The target was precorrin-2 dehydrogenase from Marinilabiliaceae.

Target sequence: MRKSTGKNFLPIAIDITGEKILVIGGGQSAWNKIKILKRFDADVEVIALKVCDEIKESGIPYRIKAYEKADLSGFLMVYSCTNYPEVDRQIVRDGREAGVLVNIHDQPALCQFISPAIYQKDHLRIAVTSNGTDVYGTIEARDRIKHYFENNQ

Starting minibinder sequence: QEKAKEDYERAKKLIKEVIKKGDLELADKAEKEVEQKLKQYGSDDDDIDFDDLYYALRQYKRAIEENQ

Predicted starting complex, target first:
């Protein structure tokens, strides 16, 4: 069951050196995204009404507040992990106006970029994407690639 | 470590079955099982990512519901 996003996502690697990344939301979905970002040494900040213990214990800077348009200032990209549709739509509009790349958790049709399935092997960063339409297929392909590399040493 | 790998592979097999059948009850069962494993193994799994599986299940469950 693949659902069209109406989008065409170009696979790229983006330079995050000296850039800041905003995560809006403080629950498990936000923490899961932060874990991935930390593996790439991203400079992450969090804004949320409440933050989970994992975020509190992580050393990642966070602010307890509601999202406001001014919060996007100075960020390369933003991940919204709030599950509030009205807030998500506002973030999309604000990001477009501010030139900030927007990802909305679980809503690929609202995203300017999406996360691939990632396997890091030594200096390589192997990313699998299916234009947002086959989430399990990307995971399965990533796992097959990982298995191949780990069993052909 | 070995148990986590077995649980991960079992979860993938269950997700494949959900995709094949498009059955909302099976999707609900699968989501609960993967959610349990995500809680059990936490955030210490560079090698095993139950978060990916949980995210995939949520997407397929939503697609099934929208086709109802």

Every structure and every effect on binding described here was computed, not measured.

The first round tried A63Y, and predicted binding held steady. The alanine, on the binder's third helix, had only grazed the target's M1, whereas tyrosine rested against it. The added contact brought no evident benefit, and the starting design was kept.

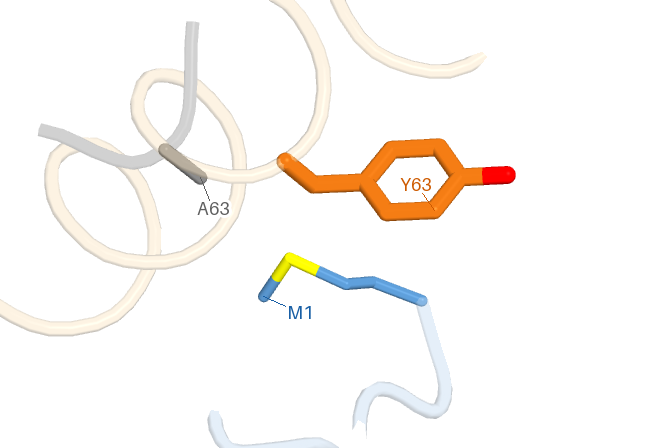
A63Y beside target M1, with the old side chain in gray, the new one in orange and target residues in blue. Only one of the repeated predictions is pictured each time, with dashes for its possible hydrogen bonds; the description keeps to bonds found in a majority of the models.

Variant K12I behaved as a compromised binder in the model and was dropped. From the first helix, the lysine had lain against target Y136, made a backbone hydrogen bond with it and formed a salt bridge with target D143. Isoleucine could not supply that charge, but the variant had no reliable modelled placement, leaving the cause uncertain.

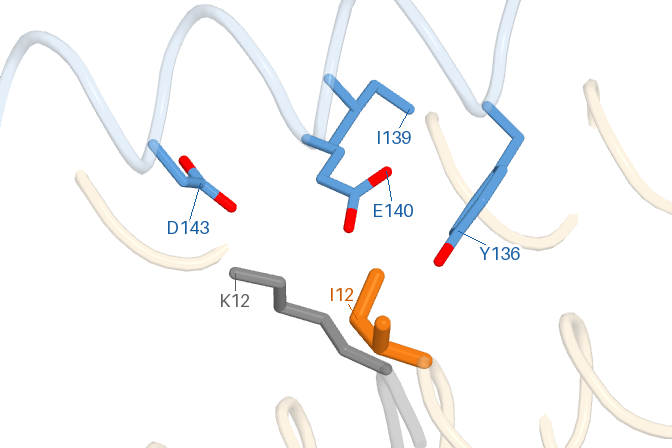
K12I with target Y136, I139, E140 and D143.

A63N against the best design so far was a predicted tie. Asparagine touched target K3, and the binder's Q59 gained packing and a hydrogen bond to the backbone at target V135. Position 63 seemed tolerant, and the alanine stayed.

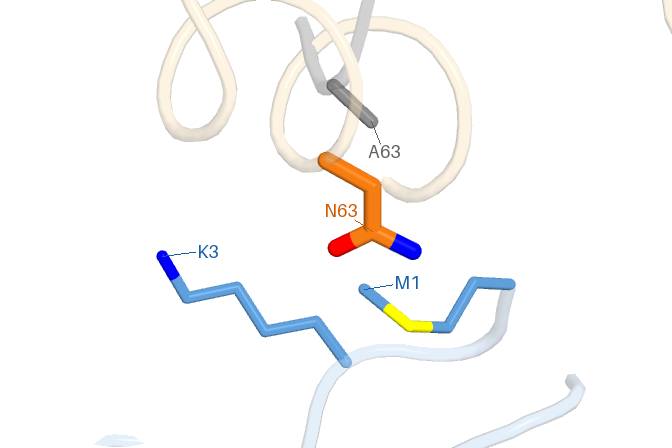
A63N with target M1 and K3.

Against the target, the L53I form was predicted to perform on a par with the best design so far. Leucine, on the third helix, had contacted target I139, and isoleucine reached Y136 as well. The binder's D49 gained a salt bridge with target R142, while its K12 lost the backbone hydrogen bond. Either hydrophobic side chain appeared to suit this patch, and leucine was retained.

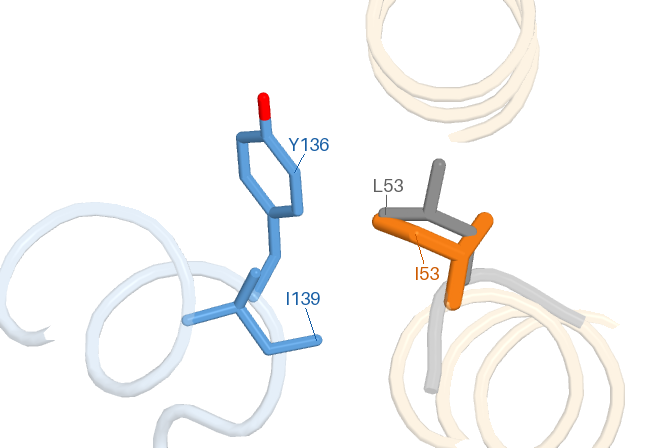
L53I with target Y136 and I139.

The next round tried A56K with R62H, and predicted binding dropped. Both sat on the third helix, where A56 had nestled against target V135 and R62 had held target D106 by a salt bridge and a hydrogen bond to its backbone. The variant could not be placed with confidence and was discarded. Crowding at 56 and loss of charge at 62 were both plausible causes.

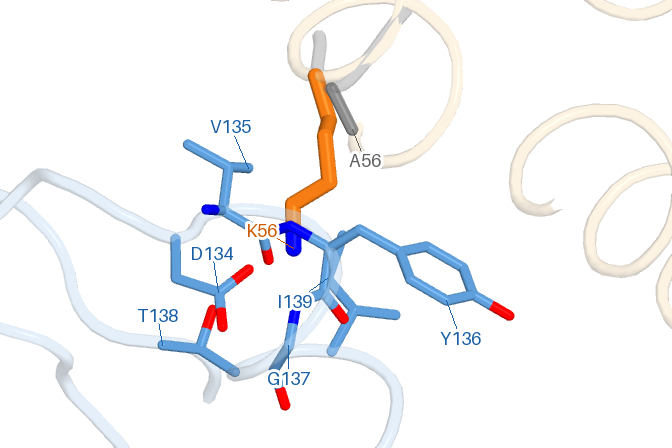
A56K laid onto the earlier design's pose, with target residues D134 through I139.

Variant D52H behaved as an improved binder in the model and was carried forward. Aspartate, on the third helix, had touched target I139 and paired with R142. Histidine gave up the salt bridge but kept the I139 contact, perhaps because a ring suited that nonpolar neighbor. The binder's loop also shifted: S43 made a backbone hydrogen bond with target K35, and D45 made one with R142 and packed against I36. These gains may have outweighed the lost contacts of binder D47 with target K146 and binder Y55 with target V135.

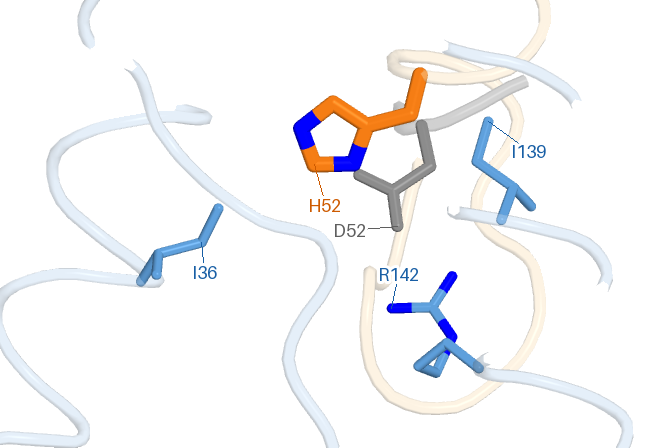
D52H with target I36, I139 and R142.

Comparing D46P with the best design so far gave the predicted advantage to the existing design. This loop aspartate had formed a salt bridge with target R39 and a backbone hydrogen bond with K146, whereas proline merely leaned on R39. The binder's neighboring D45 also lost its hold on target I36, R39 and R142. Some new packing elsewhere apparently failed to compensate, and the variant was set aside.

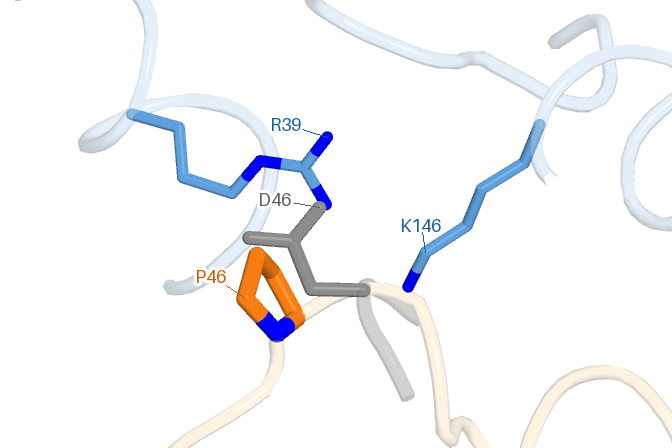
D46P with target R39 and K146.

Against the target, the A56K form was predicted to perform far worse than the best design so far. The alanine had been tucked against target V135 and Y136, and with lysine no dependable complex emerged. A long, charged side chain probably could not fit this close hydrophobic contact, which could also explain the earlier result with R62H. Alanine stayed.

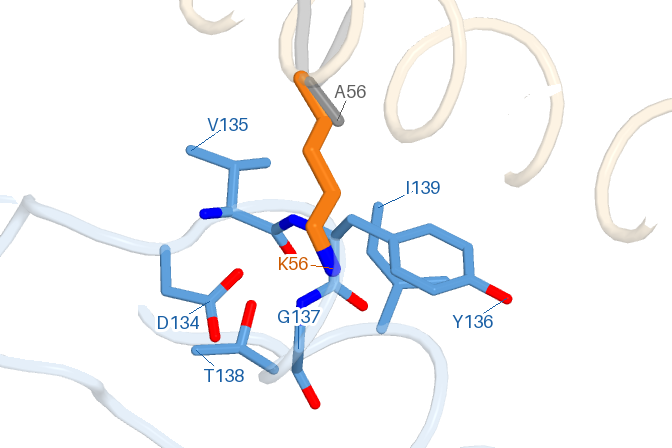
A56K laid onto the earlier design's pose, among target D134, V135, Y136, G137, T138 and I139.

When H52Q was tried, predicted binding fell. Glutamine kept the contact with target I139 and added a hydrogen bond to R142, but the binder's D45 again lost its grip on target I36, R39 and R142. Both aspartate and glutamine had thus engaged R142 directly and fared worse than histidine, suggesting that ring shape or the accompanying loop arrangement mattered more. Histidine was kept.

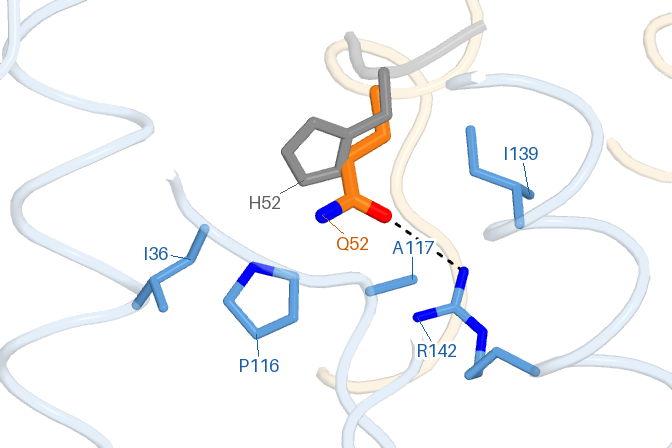
H52Q with target I36, P116, A117, I139 and R142.

The variant combining L38N and D46P behaved as an improved binder in the model, and both mutations were carried forward. On the second helix, L38 had made no lasting target contact, while N38 formed a backbone hydrogen bond with target Q28. P46 again lay against target R39, this time with a backbone hydrogen bond to R142, and the binder's S43 moved from target K35 to N32. Since D46P alone had been unfavorable, L38N evidently changed how the proline was accommodated, though it was never tested by itself.

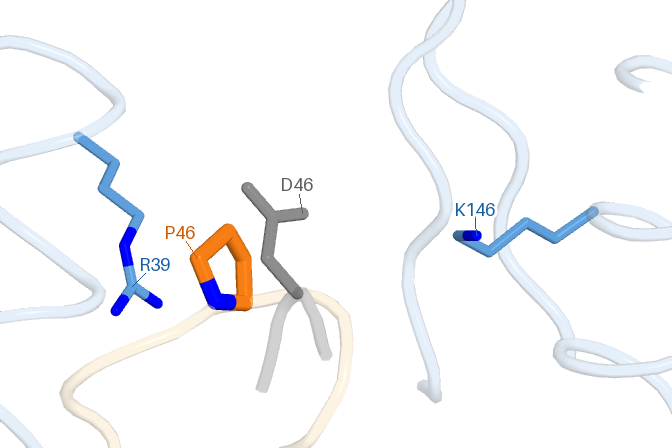
D46P with target R39 and K146.

Y60E against the best design so far gave the predicted advantage to the variant, which was adopted. Tyrosine, on the third helix, had rested on target M1. Glutamate instead formed a salt bridge with target R2, despite lying near the like charge of D134. The binder's D47 also regained its salt bridge with target K146, while N38 lost its bond to target Q28. The new charge pairs may have been worth more than the aromatic contact.

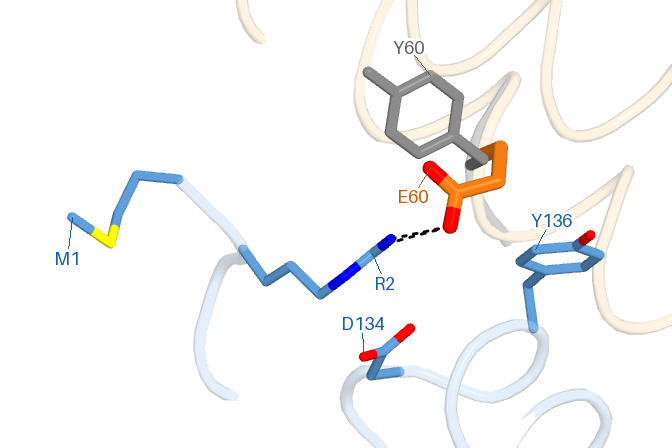
Y60E with target M1, R2, D134 and Y136.

The form carrying K16R and D47E was predicted to perform on a par with the best design so far. On the first helix, K16 had scarcely reached target Y136, whereas arginine packed against it, hydrogen-bonded to it and paired with E140. In the loop, E47 kept the salt bridge with target K146 and reached R39 and Y119, but remained near the like charge of E150. The binder's K12 lost its backbone hydrogen bond. The richer contacts brought no net gain, and the pair was not kept.

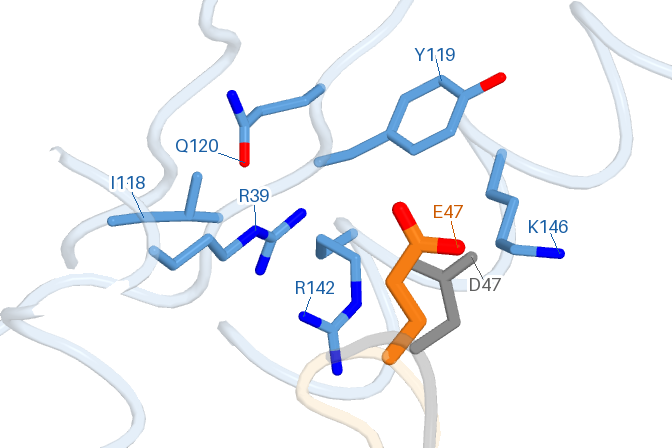
D47E with target R39, I118, Y119, Q120, R142 and K146.

The next round tried K12F, and predicted binding held steady. By now the lysine bridged to both E140 and D143 of the target. Phenylalanine gave up those pairs, kept the backbone hydrogen bond with Y136 and spread across Y136, I139 and E140. Packing may have substituted for charge, but without advantage, so lysine remained.

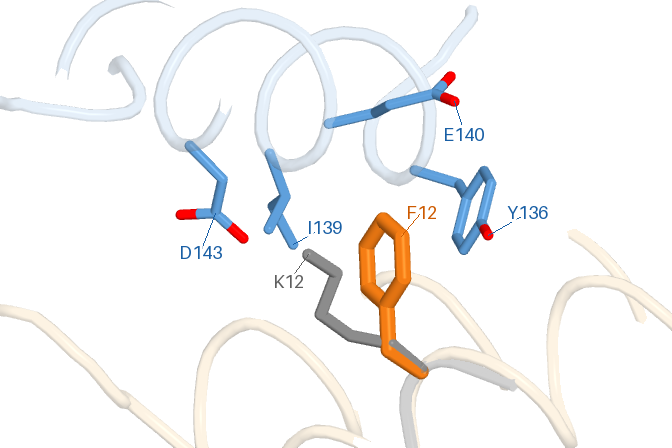
K12F with target Y136, I139, E140 and D143.

Variant K12W behaved as a severely compromised binder in the model and was rejected. Tryptophan covered the same target residues as phenylalanine, but lost the backbone hydrogen bond as well as the salt bridges. The binder's Y8 also lost its hydrogen bond to target R142 and its packing against D143. The larger ring may have pushed this part of the first helix out of position.

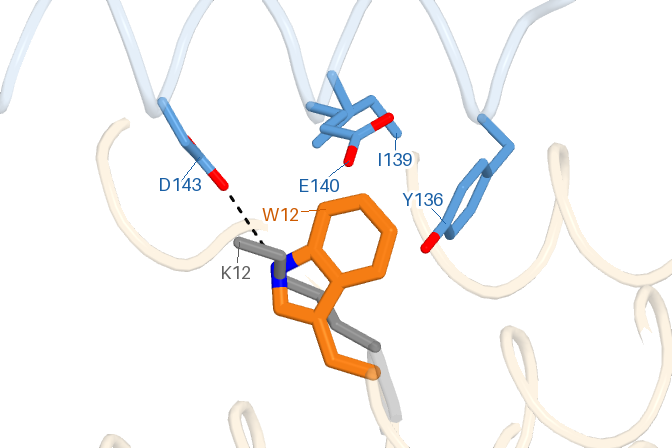
K12W with target Y136, I139, E140 and D143.

K12G against the best design so far was a predicted tie, and lysine was again retained. Glycine hardly met target Y136, but the binder's K16 took over a salt bridge with target E140. A charge at position 12 was therefore dispensable in this design. Awkward shape might explain the results with tryptophan and the β-branched isoleucine, although isoleucine had been tested in an earlier background.

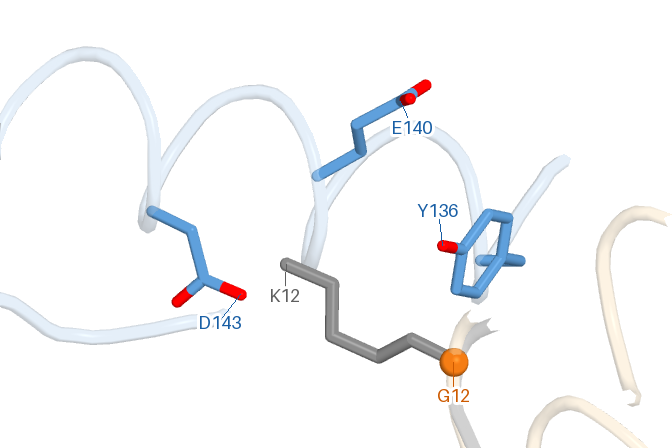
K12G with target Y136, E140 and D143.

The form carrying Y55D and E60D was predicted to perform worse than the best design so far and was dropped. Y55, on the third helix, had covered target D106 and V135, which aspartate only brushed. The shorter D60 no longer paired with target R2. Both mutations sacrificed reach, and their shares of the loss could not be separated.

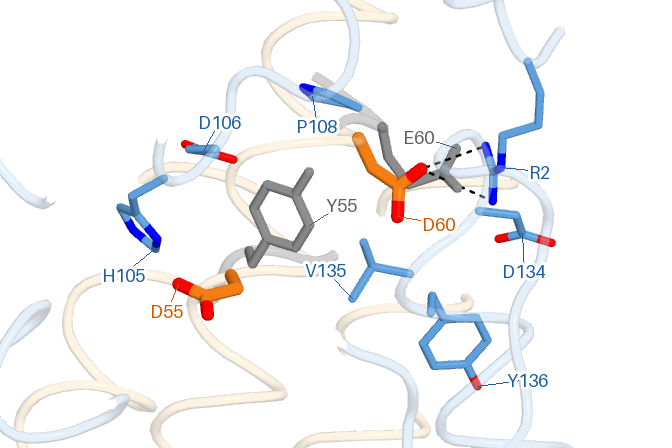
Y55D and E60D with target R2, H105, D106, P108, D134, V135 and Y136.

S43G was tried together with R58K, and predicted binding declined. The loop serine had packed against target N32 and made a backbone hydrogen bond with it, while glycine bonded to R39 instead. On the third helix, K58 preserved the arginine's packing and salt bridge with target D106. The contacts pointed toward the loop, but neither mutation was tested alone, and neither was kept.

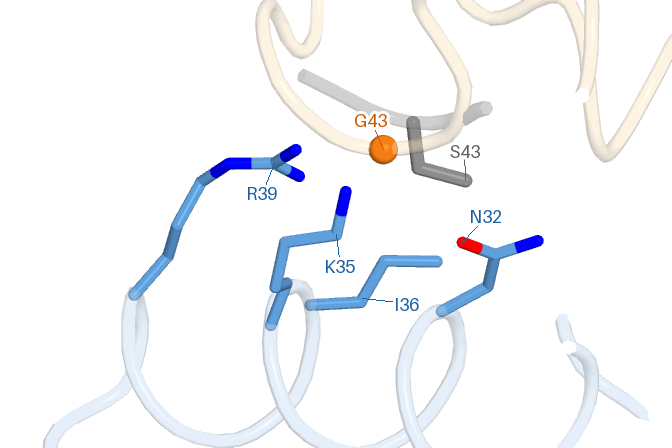
S43G with target N32, K35, I36 and R39.

The variant with K16R and E66D behaved as an improved binder in the model and was adopted. R16 again engaged target Y136 and E140, at the expense of the binder's K12 backbone hydrogen bond. Near the end of the third helix, E66 had only skimmed target K3, whereas aspartate formed a salt bridge with it. K16R had merely tied when paired with D47E, so its partner seemed to matter, but the gain could not be assigned to one mutation.

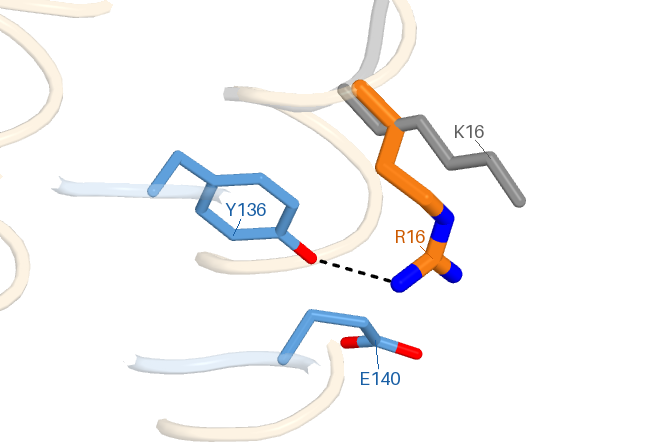
K16R with target Y136 and E140.

Comparing the double mutation Y8A and K39P with the best design so far gave a large predicted advantage to the existing design. Y8, on the first helix, had hydrogen-bonded to target R142 and D143 and packed against D143, and alanine did none of this. K39 had made no persistent target contact, but proline could have distorted the second helix, and the binder's nearby S43 and D44 lost contacts with target N32 and K35. Either change might have been responsible, and both were discarded.

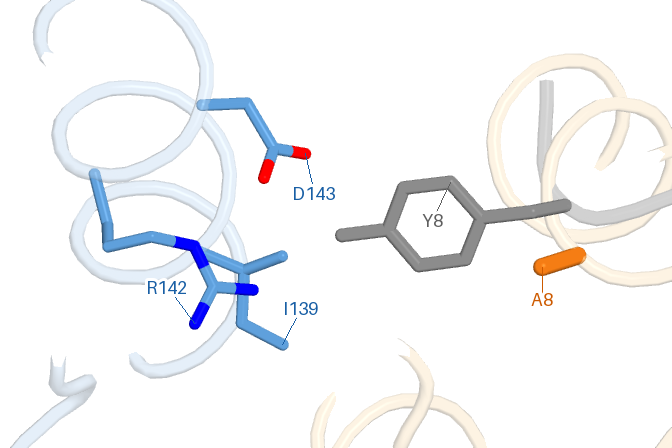
Y8A with target I139, R142 and D143.

The best design overall carried K16R, L38N, D46P, D52H, Y60E and E66D. It had a confidently modelled interface and was predicted to bind far better than the starting design.

Final sequence: QEKAKEDYERAKKLIREVIKKGDLELADKAEKEVEQKNKQYGSDDPDIDFDHLYYALRQEKRAIEDNQ

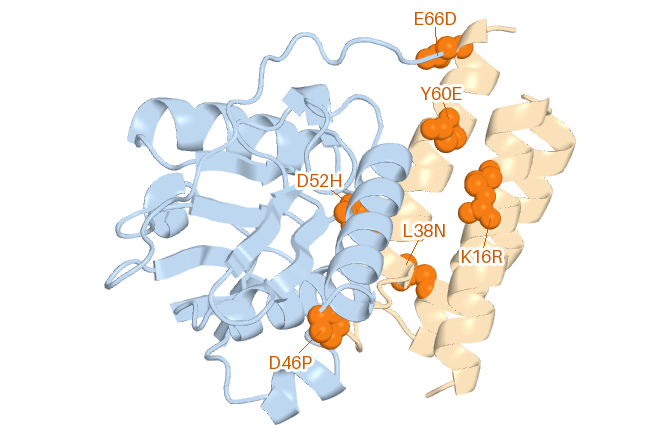
The final complex, with the target in pale blue, the binder in pale orange and side chains that differ from the start as orange spheres.

The predictions favored a binder that fitted closely around the target's V135, Y136 and I139. On the binder, this meant a small alanine at 56, leucine or isoleucine at 53 and histidine at 52, with I15 and I19 against target Y136 and Q59 bonding to the target backbone. Along the first helix, the favored design used Y8 to engage target R142 and D143, and basic residues at 12 and 16 to meet target E140 and D143, although position 12 also accepted phenylalanine or glycine.

Around this core, the predictions favored complementary polar groups. Binder R58 and R62 paired with target D106, which Y55 covered, while S43 and D51 met target N32. Acidic residues at 44, 47 and 66 faced target K35, K146 and K3. Glutamate was preferred to tyrosine at 60, although its salt bridge with target R2 was absent from the final model.

The clearest changes to avoid were lysine at 56 and tryptophan at 12, followed by isoleucine at 12, glutamine at 52 and proline at 46 without N38. Trimming Y8, S43, Y55 or E60, replacing R62 and placing proline at 39 were also suspect, though each was tested only alongside another mutation.